Q: What is the target, and where is its site?

A: It is a bacterial RidA family protein. The site spans helices and neighbouring loops, mixing charged, polar and hydrophobic side chains. Structures and outcomes here are computed predictions, not measurements.

Q: The target sequence is: MLDPKSVPLSPAIAAGDFLFLSGQIAFGPDGAMAGDDIASQTHQVFRNIQAVLATHGATLENVVNATVYLTDPEDFAAFNTVYADYFPGTPPARTTVIAGLLAGARVELTVIARQSSKDTASGPGM

The starting nanobody, numbered sequentially like the target, is: QVQLVESGGGLVQPGRSLRLSCAASGYELSDTGMAWYRQAPGKQRELVASITREDVTYYADSVKGRFTISRDNGKNTVYLQMNSLKPEDTAVYYCNVVAKDYWGQGTQVTVSS

This is the structural model for those sequences.
């Protein structure tokens, strides 16, 4: 999840109203991969993304773009089934491709979020 | 205003069963995916089971065939049926609304002779 000390990347960079996240794979808090199946890894990837967004006061509702890397096309259906529940409203724009990934990851996901001062307010009544 | 309340935990002997409940208020369960996680002493919180909005279920290998996640949208409640309990299932169990990262306070399950 978070190993910025050993890799030259930032977990997120803000530029204007946008927040650009580094790609996340399914490392849990102990640095081990969260399971070896696509459903377990997808849940952990989203937990990692949510943690990074939260350090900037953002949530998945702020995500406008997602880039998905899968290693195995047979994982596509199961990945989408889990993914859909993280975006219950309008999902972000998305690209999905097959690629080789590091560290035994089955999925890597990066997102771009948009943030304004009003998006950090509570509830739809703003 | 979203509240998740877990219940049904307790102390049981190995081989017995428990049914955990997670009642949601301030949020419609039918609109979301739900998960059960557990955290044993000295360990990280781990996924146990999840159920999607379309009722597709996933289980950790350690609980497959013994645990069943389900939900009753009419009661706005998600369940975890835990059969054939083992000492290694001892943990605090939490329910989670995946999209919002909402968590309950947890319910303790202890499996001991």

What happens in round one, with binder Glu28 to Thr and Ala99 to Ser?

A: Predicted binding is essentially unchanged, so the start remains the incumbent, the design each round builds on and is compared with. Position 28 in CDR1 makes no lasting contact either way. In CDR3, serine is small enough to sit against target Tyr86 and Pro88 as alanine does.

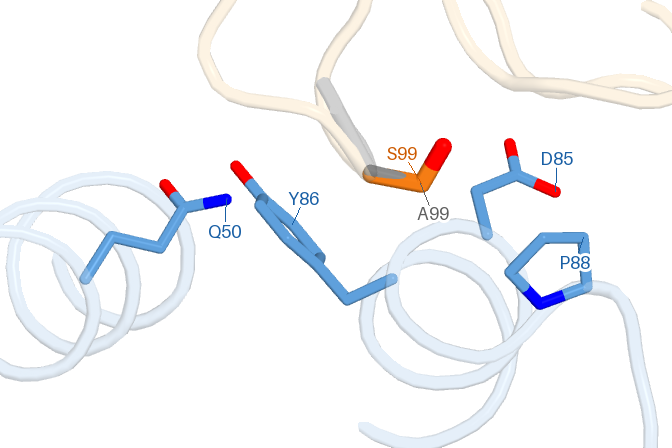
Ala99 to Ser near target Tyr86 and Pro88, with the old side chain gray, the new orange and target residues blue. In every panel, a dashed line is a polar contact in that particular model; some don't hold up in repeat predictions, and the text doesn't count them.

Q: What about Ser50 to Asp and Arg53 to Ile, both in CDR2?

A: Predicted affinity falls sharply. Ser50 hydrogen-bonds to target His43, whereas aspartate brings negative charge near target Asp85. Isoleucine touches target Pro88 but gives up arginine's salt bridge to Asp85 and hydrogen bond to the Ala84 backbone. The binder shifts, plausibly because attraction to Asp85 becomes repulsion.

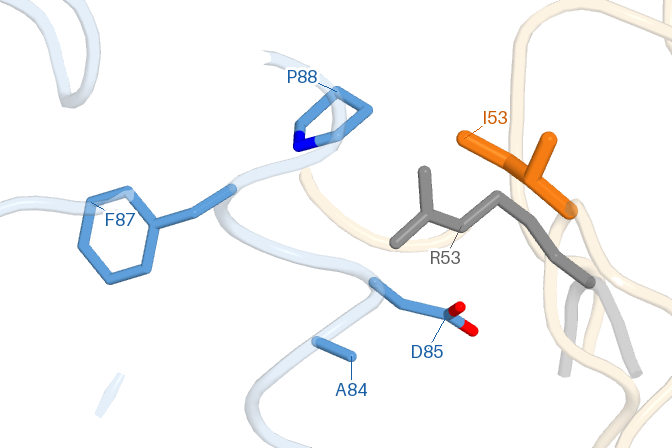
Arg53 to Ile near target Ala84, Asp85 and Pro88.

Q: Ile51 to Asn with Ala99 to Ile?

A: Predicted binding is far weaker. Ile51 in CDR2 only grazes target Asp85, while Ala99 meets Tyr86 and Pro88. The variant has no reliable placement, so the cause is unclear.

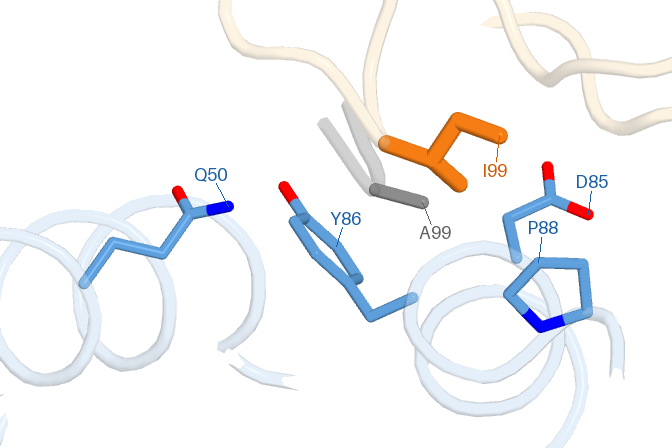
Ala99 to Ile near target Tyr86 and Pro88.

Q: And Ile51 to Tyr with Tyr58 to Val?

A: This is expected to reduce affinity. Position 51 still just brushes target Asp85. At CDR2 position 58, the shorter valine keeps target Ala39 but loses Val82, which may contribute.

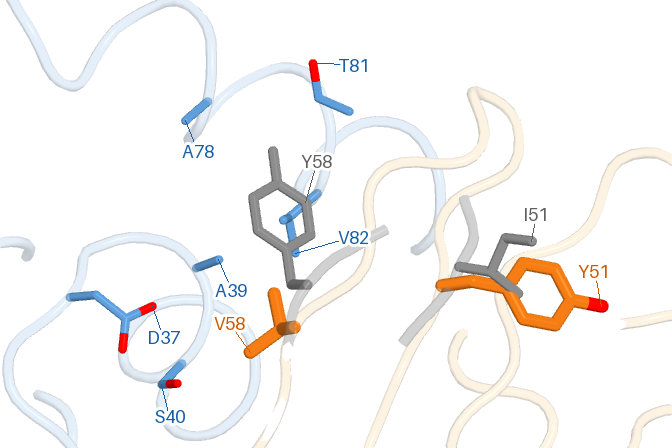
Tyr58 to Val and Ile51 to Tyr, with target Ala39 and Val82.

Q: How do Glu54 to Gly and Tyr58 to His fare?

A: They are predicted to improve binding, and both enter the incumbent. Histidine also loses target Val82, but keeps Ala39, and its polar ring hydrogen-bonds to Ser40. Framework Gln44 gains a hydrogen bond to the target's Asp30 backbone, though binder Arg45 now lies near the like-charged target Arg47. Position 54 in CDR2 has no persistent contact, but removing its charge could still matter.

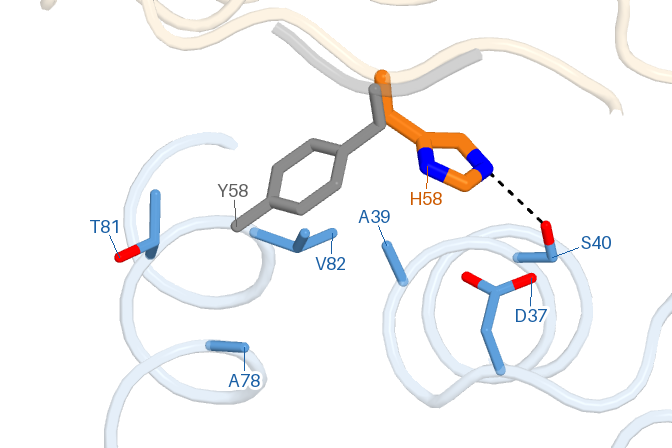
Tyr58 to His near target Ala39, Ser40 and Val82.

Q: From there, Val98 to Ile and Ala99 to Arg in CDR3?

A: Predicted affinity drops steeply, despite added contacts. Isoleucine reaches target His43 as well as Asp85 and Tyr86, and arginine forms a salt bridge with target Glu61. However, binder Arg53 loses a hydrogen bond it makes to the Pro88 backbone in the incumbent. The extra bulk may disturb the fit.

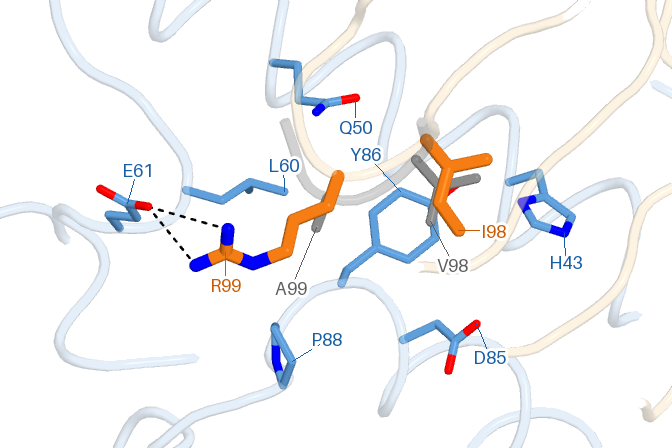
Ala99 to Arg and Val98 to Ile, with target His43, Glu61 and Tyr86.

Q: Arg53 to Glu with Lys100 to His?

A: The pair is predicted to impair binding severely, leaving no dependable pose. Arg53 pairs with target Asp85, and CDR3's Lys100 with target Glu61. Reversing one charge and largely removing the other probably forfeits both salt bridges.

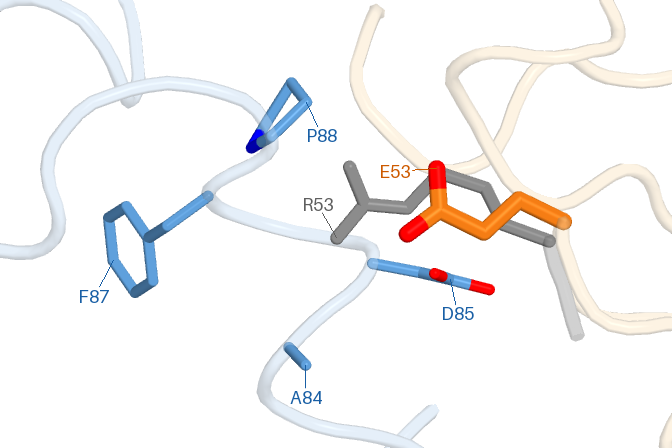
Arg53 to Glu, laid onto the incumbent's pose, near target Asp85 and Pro88.

Q: Gly33 to Phe with Ile51 to Tyr?

A: Much weaker binding is predicted. Both original residues sit at the fringe of target Asp85, and the variant cannot be placed with confidence. A ring replacing CDR1's glycine might crowd that spot, though Tyr51 also features in an earlier setback.

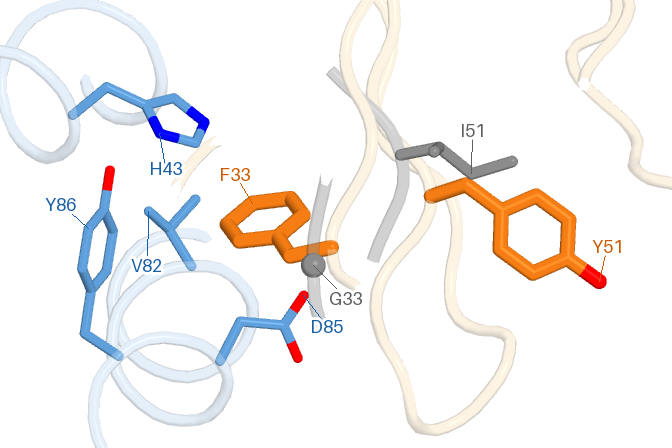
Gly33 to Phe and Ile51 to Tyr, with target Asp85 and Tyr86.

Q: What follows from Val56 to Tyr and His58 to Tyr?

A: Predicted affinity falls a long way. CDR2 position 56 still rests on target Thr81, now with a much larger side chain. Tyr58 keeps target Ala39 but lacks the Ser40 hydrogen bond, a likely part of the cost.

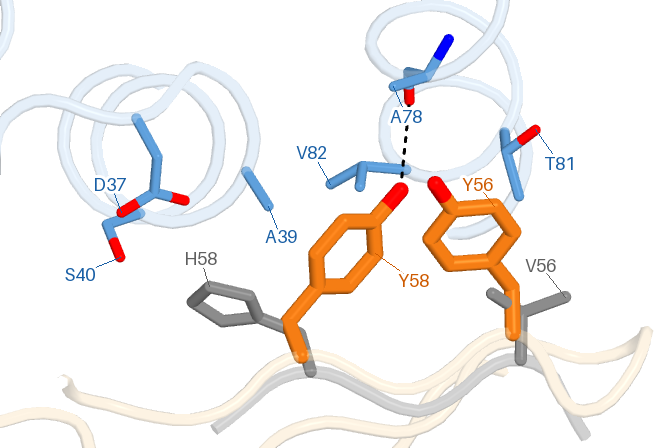
His58 to Tyr and Val56 to Tyr, with target Ala39, Ser40 and Thr81.

Q: Arg53 to Tyr and Asp101 to Leu?

A: They are expected to reduce affinity greatly, and no clear pose emerges. Tyrosine cannot supply arginine's charge to target Asp85, while leucine replaces a polar CDR3 residue lying against target Gln50. Either could be responsible.

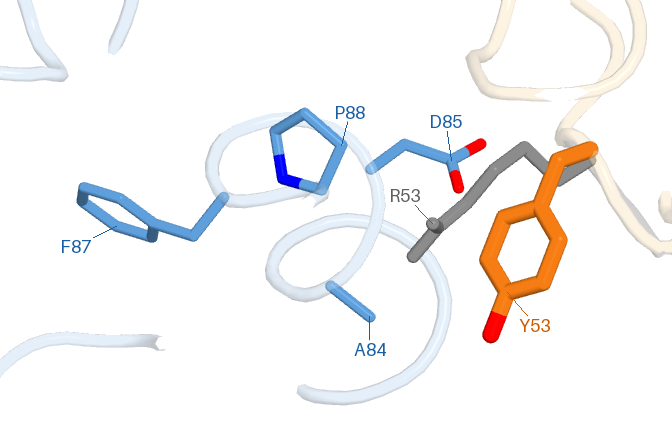
Arg53 to Tyr, laid onto the incumbent's pose, near target Ala84 and Asp85.

Q: His58 to Gln with Asp101 to His?

A: Predicted binding is much weaker. The original residues meet target Ala39, Ser40 and Gln50. Both replacements can hydrogen-bond, but the variant's position is too uncertain to show what changes.

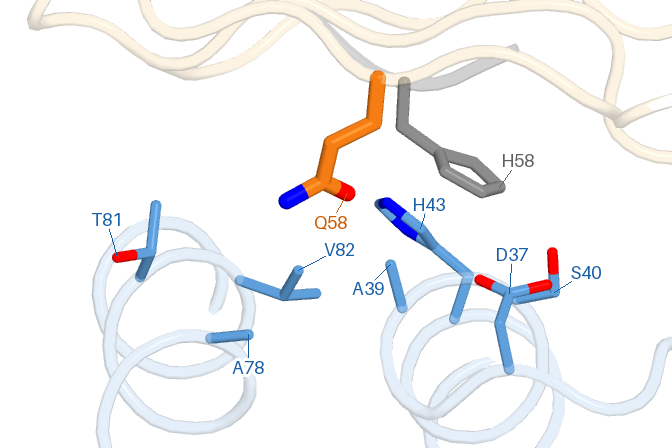
His58 to Gln near target Ala39 and Ser40.

Q: And Thr32 to Asn with Ser50 to Tyr?

A: A large fall in affinity is predicted. CDR1 position 32 loses its faint touch on target Asp85. Tyr50 reaches Val82 and hydrogen-bonds to Asp85, but drops serine's bond to His43. Hydrogen bonds from binder Arg53, His58 and Val98 also disappear, suggesting the ring nudges the surfaces out of register.

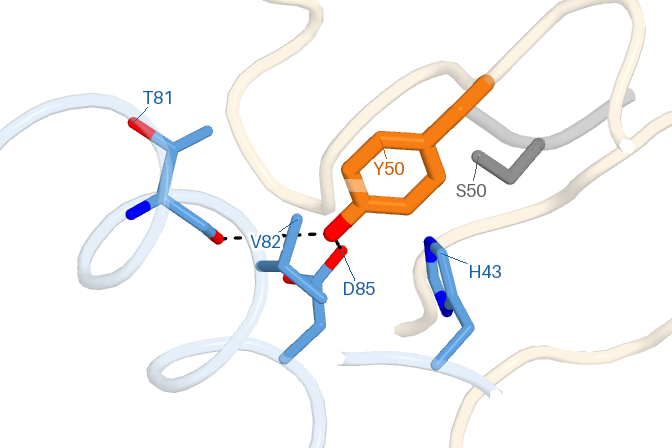
Ser50 to Tyr among target His43, Val82 and Asp85.

Q: Thr52 to Gln with Ala99 to Tyr?

A: These are predicted to impair binding heavily. In the incumbent, CDR2's Thr52 lies against target Asp85, and Ala99 against Tyr86 and Pro88. Larger residues may not fit, but without a trustworthy pose that remains conjecture.

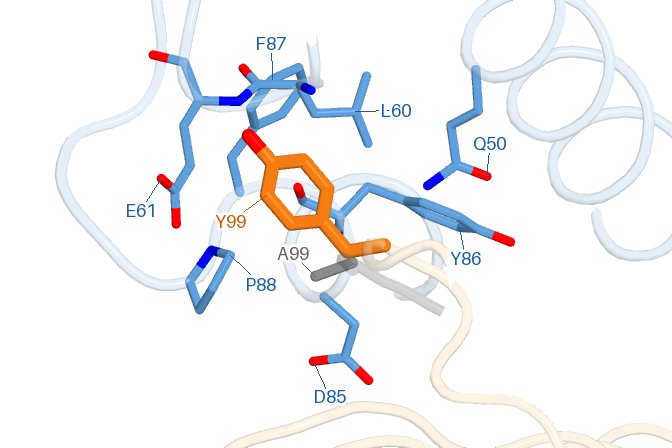
Ala99 to Tyr, laid onto the incumbent's pose, near target Tyr86 and Pro88.

Q: Thr52 to Ile with Ala99 to Ser?

A: Predicted affinity falls substantially. Isoleucine adds target Thr81 to the Asp85 contact, and serine preserves alanine's contacts. Farther off, framework Tyr37 leaves target Arg47 and Gln44 loses its bond to target Asp30, so the binder may sit differently.

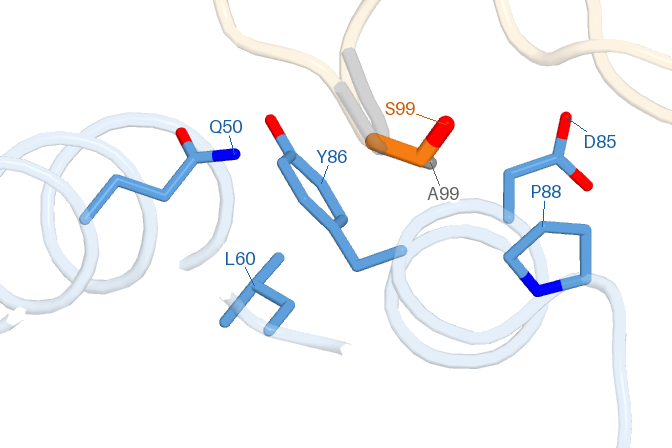
Ala99 to Ser near target Gln50, Tyr86 and Pro88.

Q: Val56 to Ser with Val98 to Ile?

A: Predicted binding is considerably weaker. Serine scarcely reaches target Thr81, giving up valine's hydrophobic contact. Ile98 retains valine's partners, target Gln50, Asp85 and Tyr86, so contacts reveal no cost there, although both variants carrying it fare poorly.

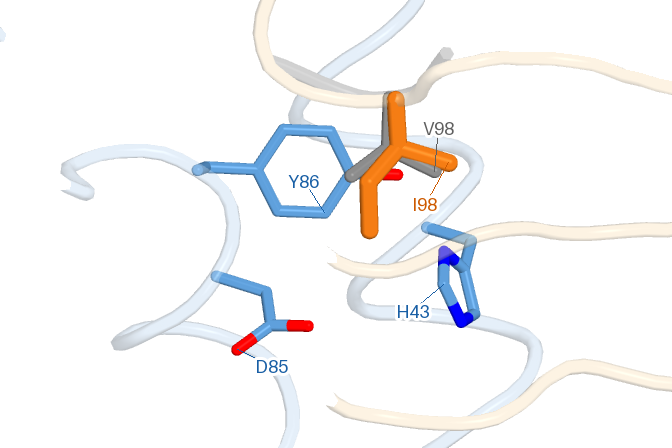
Val98 to Ile near target Asp85 and Tyr86.

Q: Thr52 to Leu with Ala99 to Ser?

A: This is expected to enhance affinity, and it becomes the incumbent. Leucine spans target Thr81, Val82 and Asp85, apparently outweighing lost hydrogen bonds from position 99 to target Gln50 and from Arg53 to target Pro88. The Ile52 variant differs only at position 52, so leucine's advantage over it is isolated. Branching farther from the backbone may let leucine reach Val82.

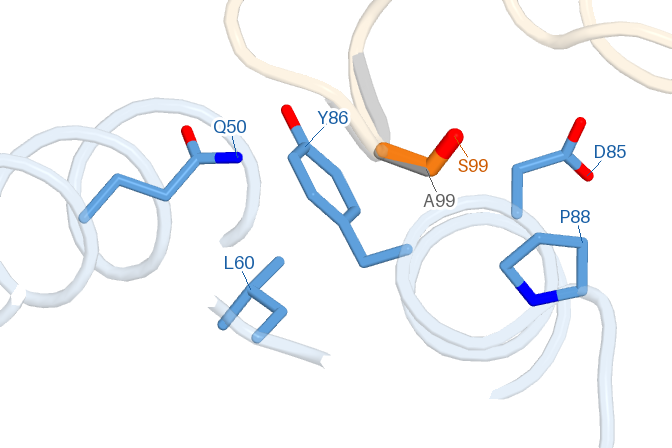
Ala99 to Ser beside target Gln50, Tyr86 and Pro88.

Q: Which design is best overall?

A: That one, carrying Thr52 to Leu, Glu54 to Gly, Tyr58 to His and Ala99 to Ser. Its predicted binding is far stronger than the start's, with a confidently modelled interface.

Its sequence is: QVQLVESGGGLVQPGRSLRLSCAASGYELSDTGMAWYRQAPGKQRELVASILRGDVTHYADSVKGRFTISRDNGKNTVYLQMNSLKPEDTAVYYCNVVSKDYWGQGTQVTVSS

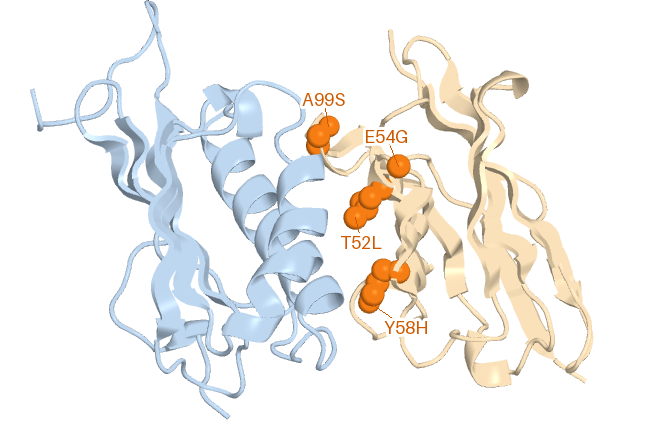
The final complex, with the target pale blue, the binder pale orange and side chains that differ from the start as orange spheres.

Q: What does this target want from a binder?

A: The predictions favor positive charges at binder positions 53 and 100, facing target Asp85 and Glu61. They favor Leu52 and Val56 over the Thr81 region, and hydrogen bonds from Ser50 to target His43 and from His58 to target Ser40. Compact Val98 and Ala or Ser at 99 suit target Tyr86, with Asp101 beside target Gln50. Framework Tyr37 and Trp103 cover target Arg47, while Gln44 bonds to the loop around target Asp30.

Because mutations come in pairs, individual blame is tentative. Still, the predictions argue against negative charge near target Asp85, isoleucine at binder 52 or 98, and bulky residues at 33, 50 or 99, even where they add contacts.